# Editing a nanobody against an Aeromonas DUF4019 protein

The starting design was a nanobody (VHH) modelled against a DUF4019 domain-containing protein from Aeromonas.

Target sequence: MKKGLVTFTCLVSFFVAAQENDALSVARAWLETVDAGYYNQSYELTDNAFKSELSVSQWHDALDKFRHPLGMVVLRSEIALEKSECLPGRPDGKYMIIQFITKFEYAGSASETITLSKDSGDWLPVGYFIK

Starting nanobody: EVQLVESGGGLVQPGGSLRLSCAASGFTFSDYFMHWVRQAPGKGLEWIGRISLLEKTYYAPSLKSLVTISRDNSKNTLYLQMNSLRAEDTATYYCVRVPPGGTPLEYGHWGQGTTVTVSS

Here is the predicted structure of the unmutated complex.
Amino acid sequence: MKKGLVTFTCLVSFFVAAQENDALSVARAWLETVDAGYYNQSYELTDNAFKSELSVSQWHDALDKFRHPLGMVVLRSEIALEKSECLPGRPDGKYMIIQFITKFEYAGSASETITLSKDSGDWLPVGYFIK
Amino acid sequence: EVQLVESGGGLVQPGGSLRLSCAASGFTFSDYFMHWVRQAPGKGLEWIGRISLLEKTYYAPSLKSLVTISRDNSKNTLYLQMNSLRAEDTATYYCVRVPPGGTPLEYGHWGQGTTVTVSS
């Protein structure tokens, strides 16, 4: 009994850590496209459900307005990584919400939040917000 | 200054219909997802639905057959059509501006609300 429980706990911890590492790795790689100004590429990497809600040109224009004026990233520090199975306005599923505190070239520190969904089977971005 | 002004609330009888409006100003309306959220007296916030930049809509499952969200970008106006109203629909209804992929609670700019009372 205890052997099976310990084995199950180890496997669960491994899978949770792997999912968190996968999601964080995707978020960081995706942010590199945003930081480089490759806004159309950042759109291509989003989930298909997100793509059905806005066009690539609308996404590009949003980043031109809200991200581009901030300049280069000076320092980005992860401050939170949270799993959720429900988000307001989205179907129940698997989501990862990742927050960074980021200092930008032309702004002080700000909070970046990236939301990823596993609806497609892979972690894909479905939201990005700077506050 | 970003402003969201809800209107069209009031007293309505059970079984009736009502259309709420939200007039937006001070920002590019067509660049944002728009949400409706309500709060019944003494209750928590209840998300109703949203409409995207391409006018795709999502609704809370319990309200899906009762409400319709639309937007008119040429008039900077968001709408909520409510049908077959019941006493439990009595609430303050809020229009919320949300950037793509955000949530109303974390990233929303909220209007002041309009009150709907469903009573005989």

Numbering is sequential along each chain, not an antibody scheme. Every structure and binding outcome here was computed, and none was measured.

The nanobody's CDR2 gathered around target E53, at the end of a short helix. Binder R50 formed a salt bridge with that glutamate, while binder S52, L53 and L54 hydrogen-bonded to its backbone. In CDR3, P100 rested against target L54, and P99 and Y107 met target F129 on a strand. Each design was made from the best one so far, called the template.

## 1. Y to D at position 107

Changing Y to D at position 107 left predicted affinity about level. The tyrosine had hydrogen-bonded to target T113 and leaned on target F129. Aspartate kept only the F129 contact, suggesting that the ring and its hydrogen bond were dispensable. The starting design remained the template.

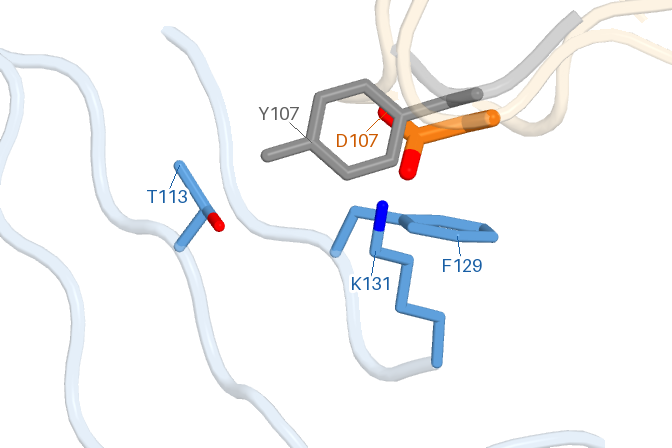
Y to D at position 107 near target T113, F129 and K131, with the old side chain gray, the new one orange and target residues blue. Throughout, dashed lines are the polar contacts of just the one model drawn; the text goes by what most predictions agree on, which may be fewer bonds.

## 2. L to Y at position 53, G to F at position 101

With L to Y at position 53 and G to F at position 101, predicted binding was far weaker. Binder L53 had nestled against target L54 and Q58, while binder G101 grazed target F50, R90, V126 and G127. The variant could not be placed reliably. Either ring may have crowded the interface, and neither was kept.

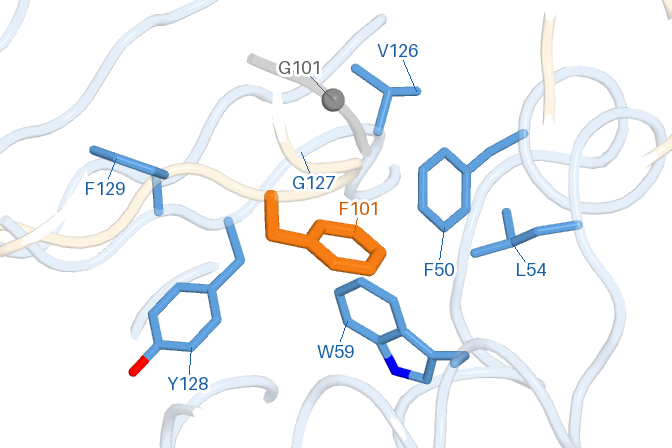
G to F at position 101, overlaid on the template's pose, near target F50, V126 and G127.

## 3. S to R at position 52

A single edit, S to R at position 52, gave much lower predicted affinity and was dropped. The serine had sat against target E53 and hydrogen-bonded to its backbone. Arginine might seem a natural partner for glutamate, but no dependable binding mode emerged. Its long side chain probably did not fit where a small hydroxyl had.

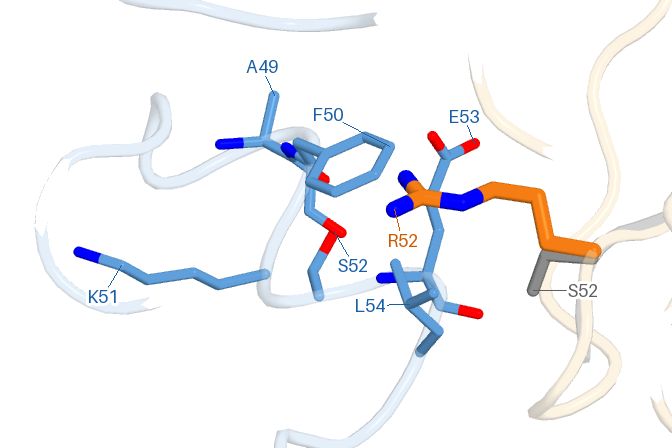
S to R at position 52, overlaid on the template's pose, beside target A49 through L54.

## 4. P to K at position 100

Predicted binding became far weaker after P to K at position 100, so the proline stayed. It had touched target L54, whereas the lysine variant's placement was uncertain. Proline restricts the backbone and offers a nonpolar surface, and a flexible, charged residue may have cost CDR3 both benefits.

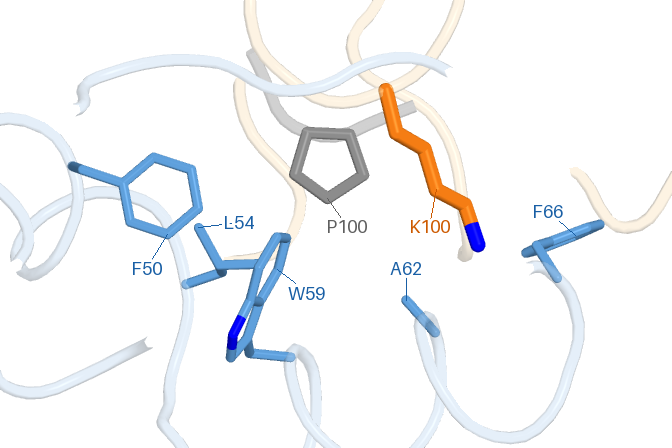
P to K at position 100 near target F50, L54 and W59.

## 5. L to A at position 53, G to A at position 101

Pairing L to A at position 53 with G to A at position 101 made predicted affinity much lower, and both were discarded. No trustworthy pose remained. Shortening the leucine may have removed its contact with target L54 and Q58, or the added methyl at binder position 101 may have disturbed the loop.

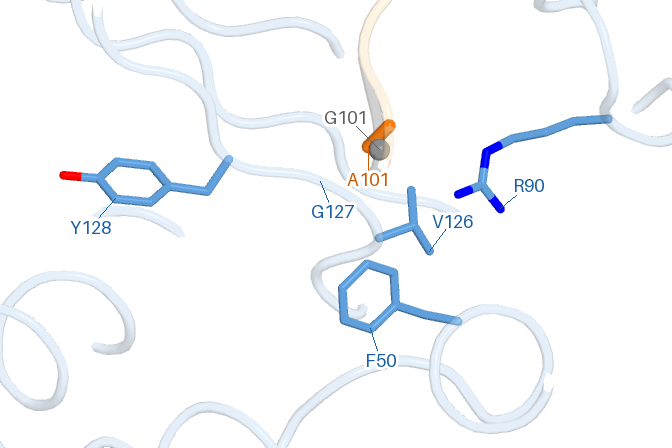
G to A at position 101 among target F50, R90, V126 and G127.

## 6. L to K at position 53, L to I at position 54

This design combined L to K at position 53 with L to I at position 54, and its predicted binding was far weaker. Both leucines had touched target L54 and made backbone hydrogen bonds to target E53. The variant had no clear docking position. Added charge or branching near the backbone could have upset that fit. The template stood.

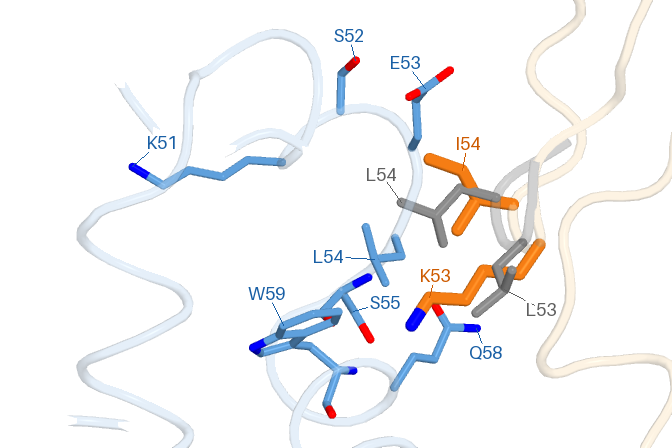
L to K at position 53 and L to I at position 54, overlaid on the template's pose, near target E53, L54 and Q58.

## 7. L to Y at position 53, P to M at position 104

L to Y at position 53, now with P to M at position 104, produced much lower predicted affinity, and neither was retained. Binder P104 had made no consistent target contact, and the variant could not be positioned with confidence. Suspicion fell on the tyrosine, shared with design 2, although losing proline could also have loosened CDR3.

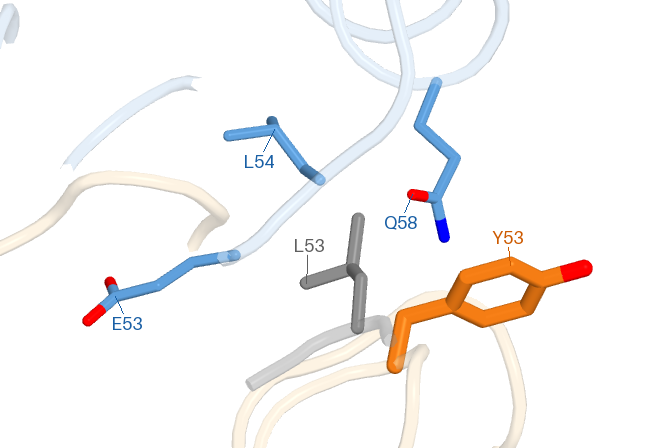
L to Y at position 53 beside target E53, L54 and Q58.

## 8. V to T at position 98, Y to N at position 107

After V to T at position 98 and Y to N at position 107, predicted binding was essentially unchanged, and so the template stayed. Neither residue at binder position 98 engaged the target steadily. Asparagine, like aspartate earlier, still met target F129 but lost the hydrogen bond to target T113.

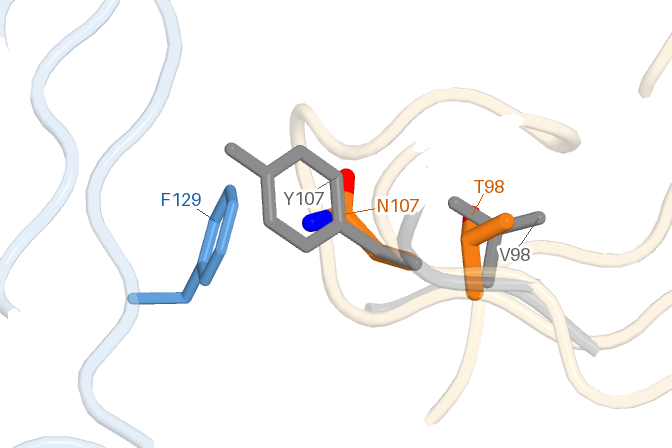
V to T at position 98 and Y to N at position 107 with target F129, the old binder overlaid on the new pose.

## 9. G to W at position 102, Y to D at position 107

Combining G to W at position 102 with Y to D at position 107 made predicted affinity much higher. This design became the template.

The glycine had lacked any lasting contact. Tryptophan lay against target L87, P88, I97 and T115, and its backbone hydrogen-bonded to that of target V126. The pose shifted, binder D107 formed a salt bridge with target K131, and binder R50 moved away from the similarly charged target R90.

Since the aspartate alone had changed little, covering this largely nonpolar patch with a broad ring was the likelier cause, though the salt bridge may have helped in the new pose.

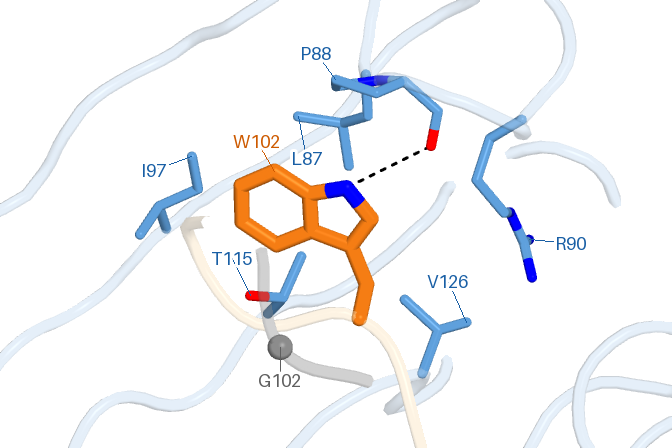
G to W at position 102 among target L87, P88, I97, T115 and V126.

## 10. L to Y at position 53

On its own, L to Y at position 53 left predicted binding far weaker than the new template's, and it was rejected. Leucine's fit against target L54 and Q58 gave way to an unresolved pose. With the edit isolated, the site appeared to favor leucine's particular size and shape.

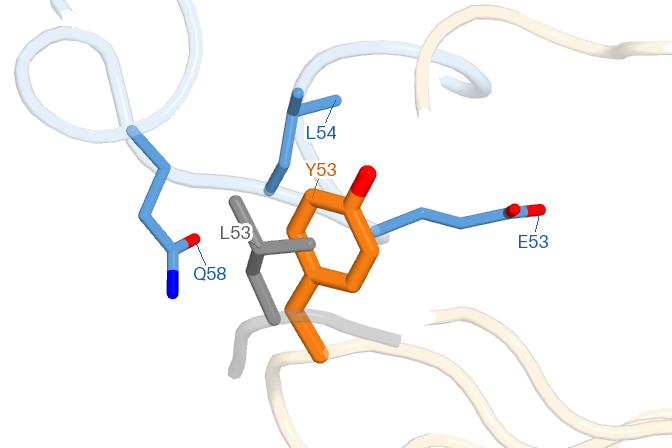
L to Y at position 53 with target E53, L54 and Q58.

## 11. L to N at position 53, W to V at position 102

L to N at position 53 came with W to V at position 102, and predicted affinity was much lower. No reliable complex was available to show new contacts. Asparagine removed a nonpolar side chain from beside target L54, and valine probably could not span tryptophan's patch. Either could explain the loss, and both were dropped.

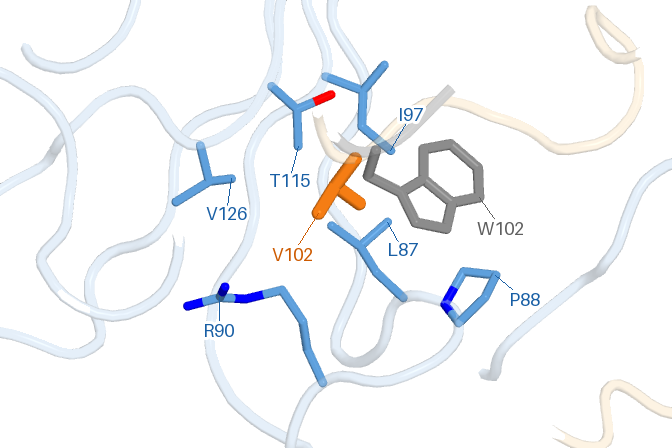
W to V at position 102 near target L87, P88, I97 and V126.

## 12. L to N at position 54, W to F at position 102

With L to N at position 54 and W to F at position 102, predicted binding held about steady. In a shifted pose, asparagine lost contact with target L54 but kept the backbone bond to target E53 and added a hydrogen bond to target S52's backbone. Phenylalanine settled against target A49, F50, E53, R90 and V126, preserving the backbone bond to V126. Another aromatic thus seemed workable in this pairing, but the template was not replaced.

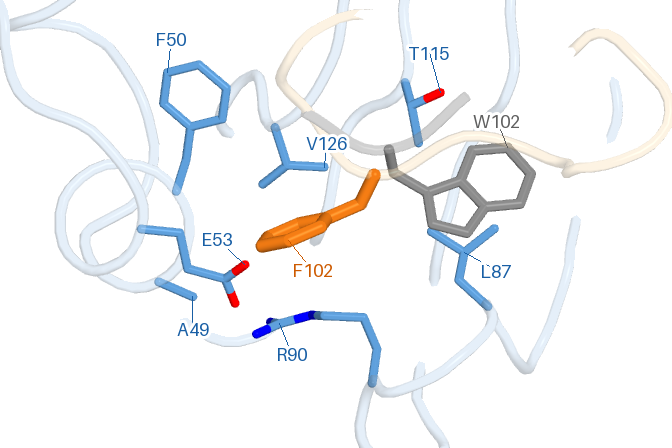
W to F at position 102 among target A49, F50, E53, R90 and V126.

## 13. Y to F at position 32, L to Y at position 54

Y to F at position 32 plus L to Y at position 54 yielded far weaker predicted binding, so neither was carried forward. In CDR1, F32 reached target F66, where tyrosine had made no regular contact. Binder Y54 spread across target S52 through S55 and hydrogen-bonded to the S55 backbone, but lost the backbone bond to target E53. The pose shifted, and binder W102 left target P88 and T115. Those losses may have outweighed the gains, though neither edit was tested alone.

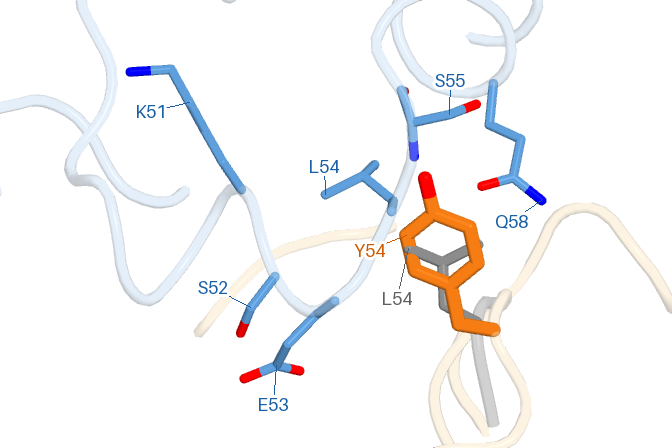
L to Y at position 54 beside target S52, E53, L54 and S55.

## 14. T to Y at position 103

Changing T to Y at position 103 made predicted binding much stronger, giving a new template. Threonine had touched only target F129. Tyrosine lay over target G127 and F129 and hydrogen-bonded to the backbone of target Y128. Glycine leaves a strand's surface open, which probably suited a flat ring. Nearby, binder W102 traded target L87 and P88 for A49, while binder H35 picked up target P88.

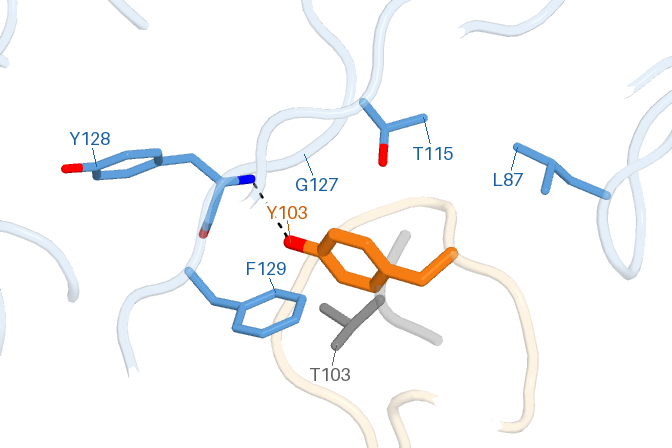
T to Y at position 103 near target G127, Y128 and F129.

## 15. L to M at position 105

Predicted affinity hardly moved with L to M at position 105, and leucine was retained. Both side chains rested on target P88, so these similarly sized nonpolar residues apparently did the same job.

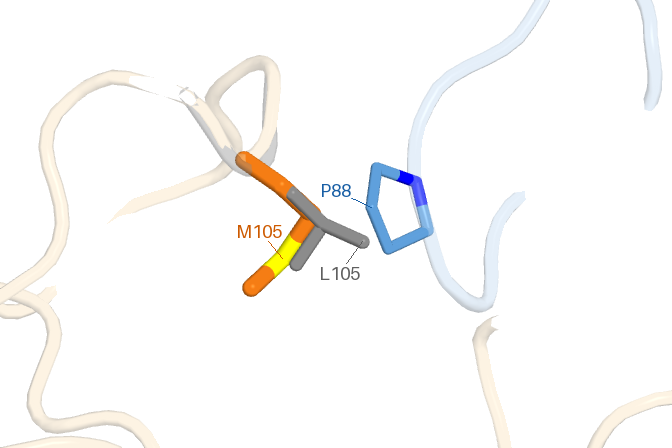
L to M at position 105 beside target P88.

## What the predictions favor

The best overall was design 14, with far stronger predicted binding than the start and a confidently modelled interface. It carried G to W at position 102, T to Y at position 103 and Y to D at position 107.

Final nanobody: EVQLVESGGGLVQPGGSLRLSCAASGFTFSDYFMHWVRQAPGKGLEWIGRISLLEKTYYAPSLKSLVTISRDNSKNTLYLQMNSLRAEDTATYYCVRVPPGWYPLEDGHWGQGTTVTVSS

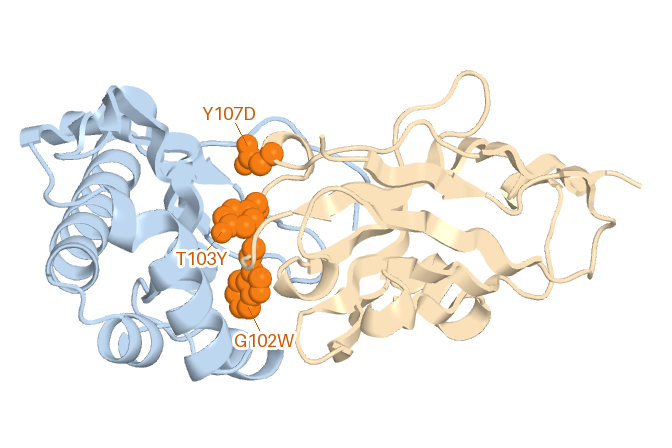
The final complex, with the target pale blue, the binder pale orange and side chains that differ from the start as orange spheres.

The predictions favored a CDR2 fitted closely around target E53, with binder R50 supplying the salt bridge, a small serine at position 52 and leucine at 53. Binder position 54 accepted leucine or, in one pairing, asparagine, both preserving the backbone bond to target E53.

In CDR3, they favored proline at 100, an aromatic at 102 and tyrosine at 103, the latter two hydrogen-bonding to the target strand that runs from V126 to F129. Binder position 105 took leucine or methionine, and 107 tolerated tyrosine, aspartate or asparagine.

The predictions argued against long, positively charged residues at binder positions 52 and 100, and against replacing L53, although only tyrosine was tested there alone. Replacing binder G101, or putting isoleucine or tyrosine at 54, valine at 102 or methionine at 104, also looked risky, but that evidence came only from paired edits.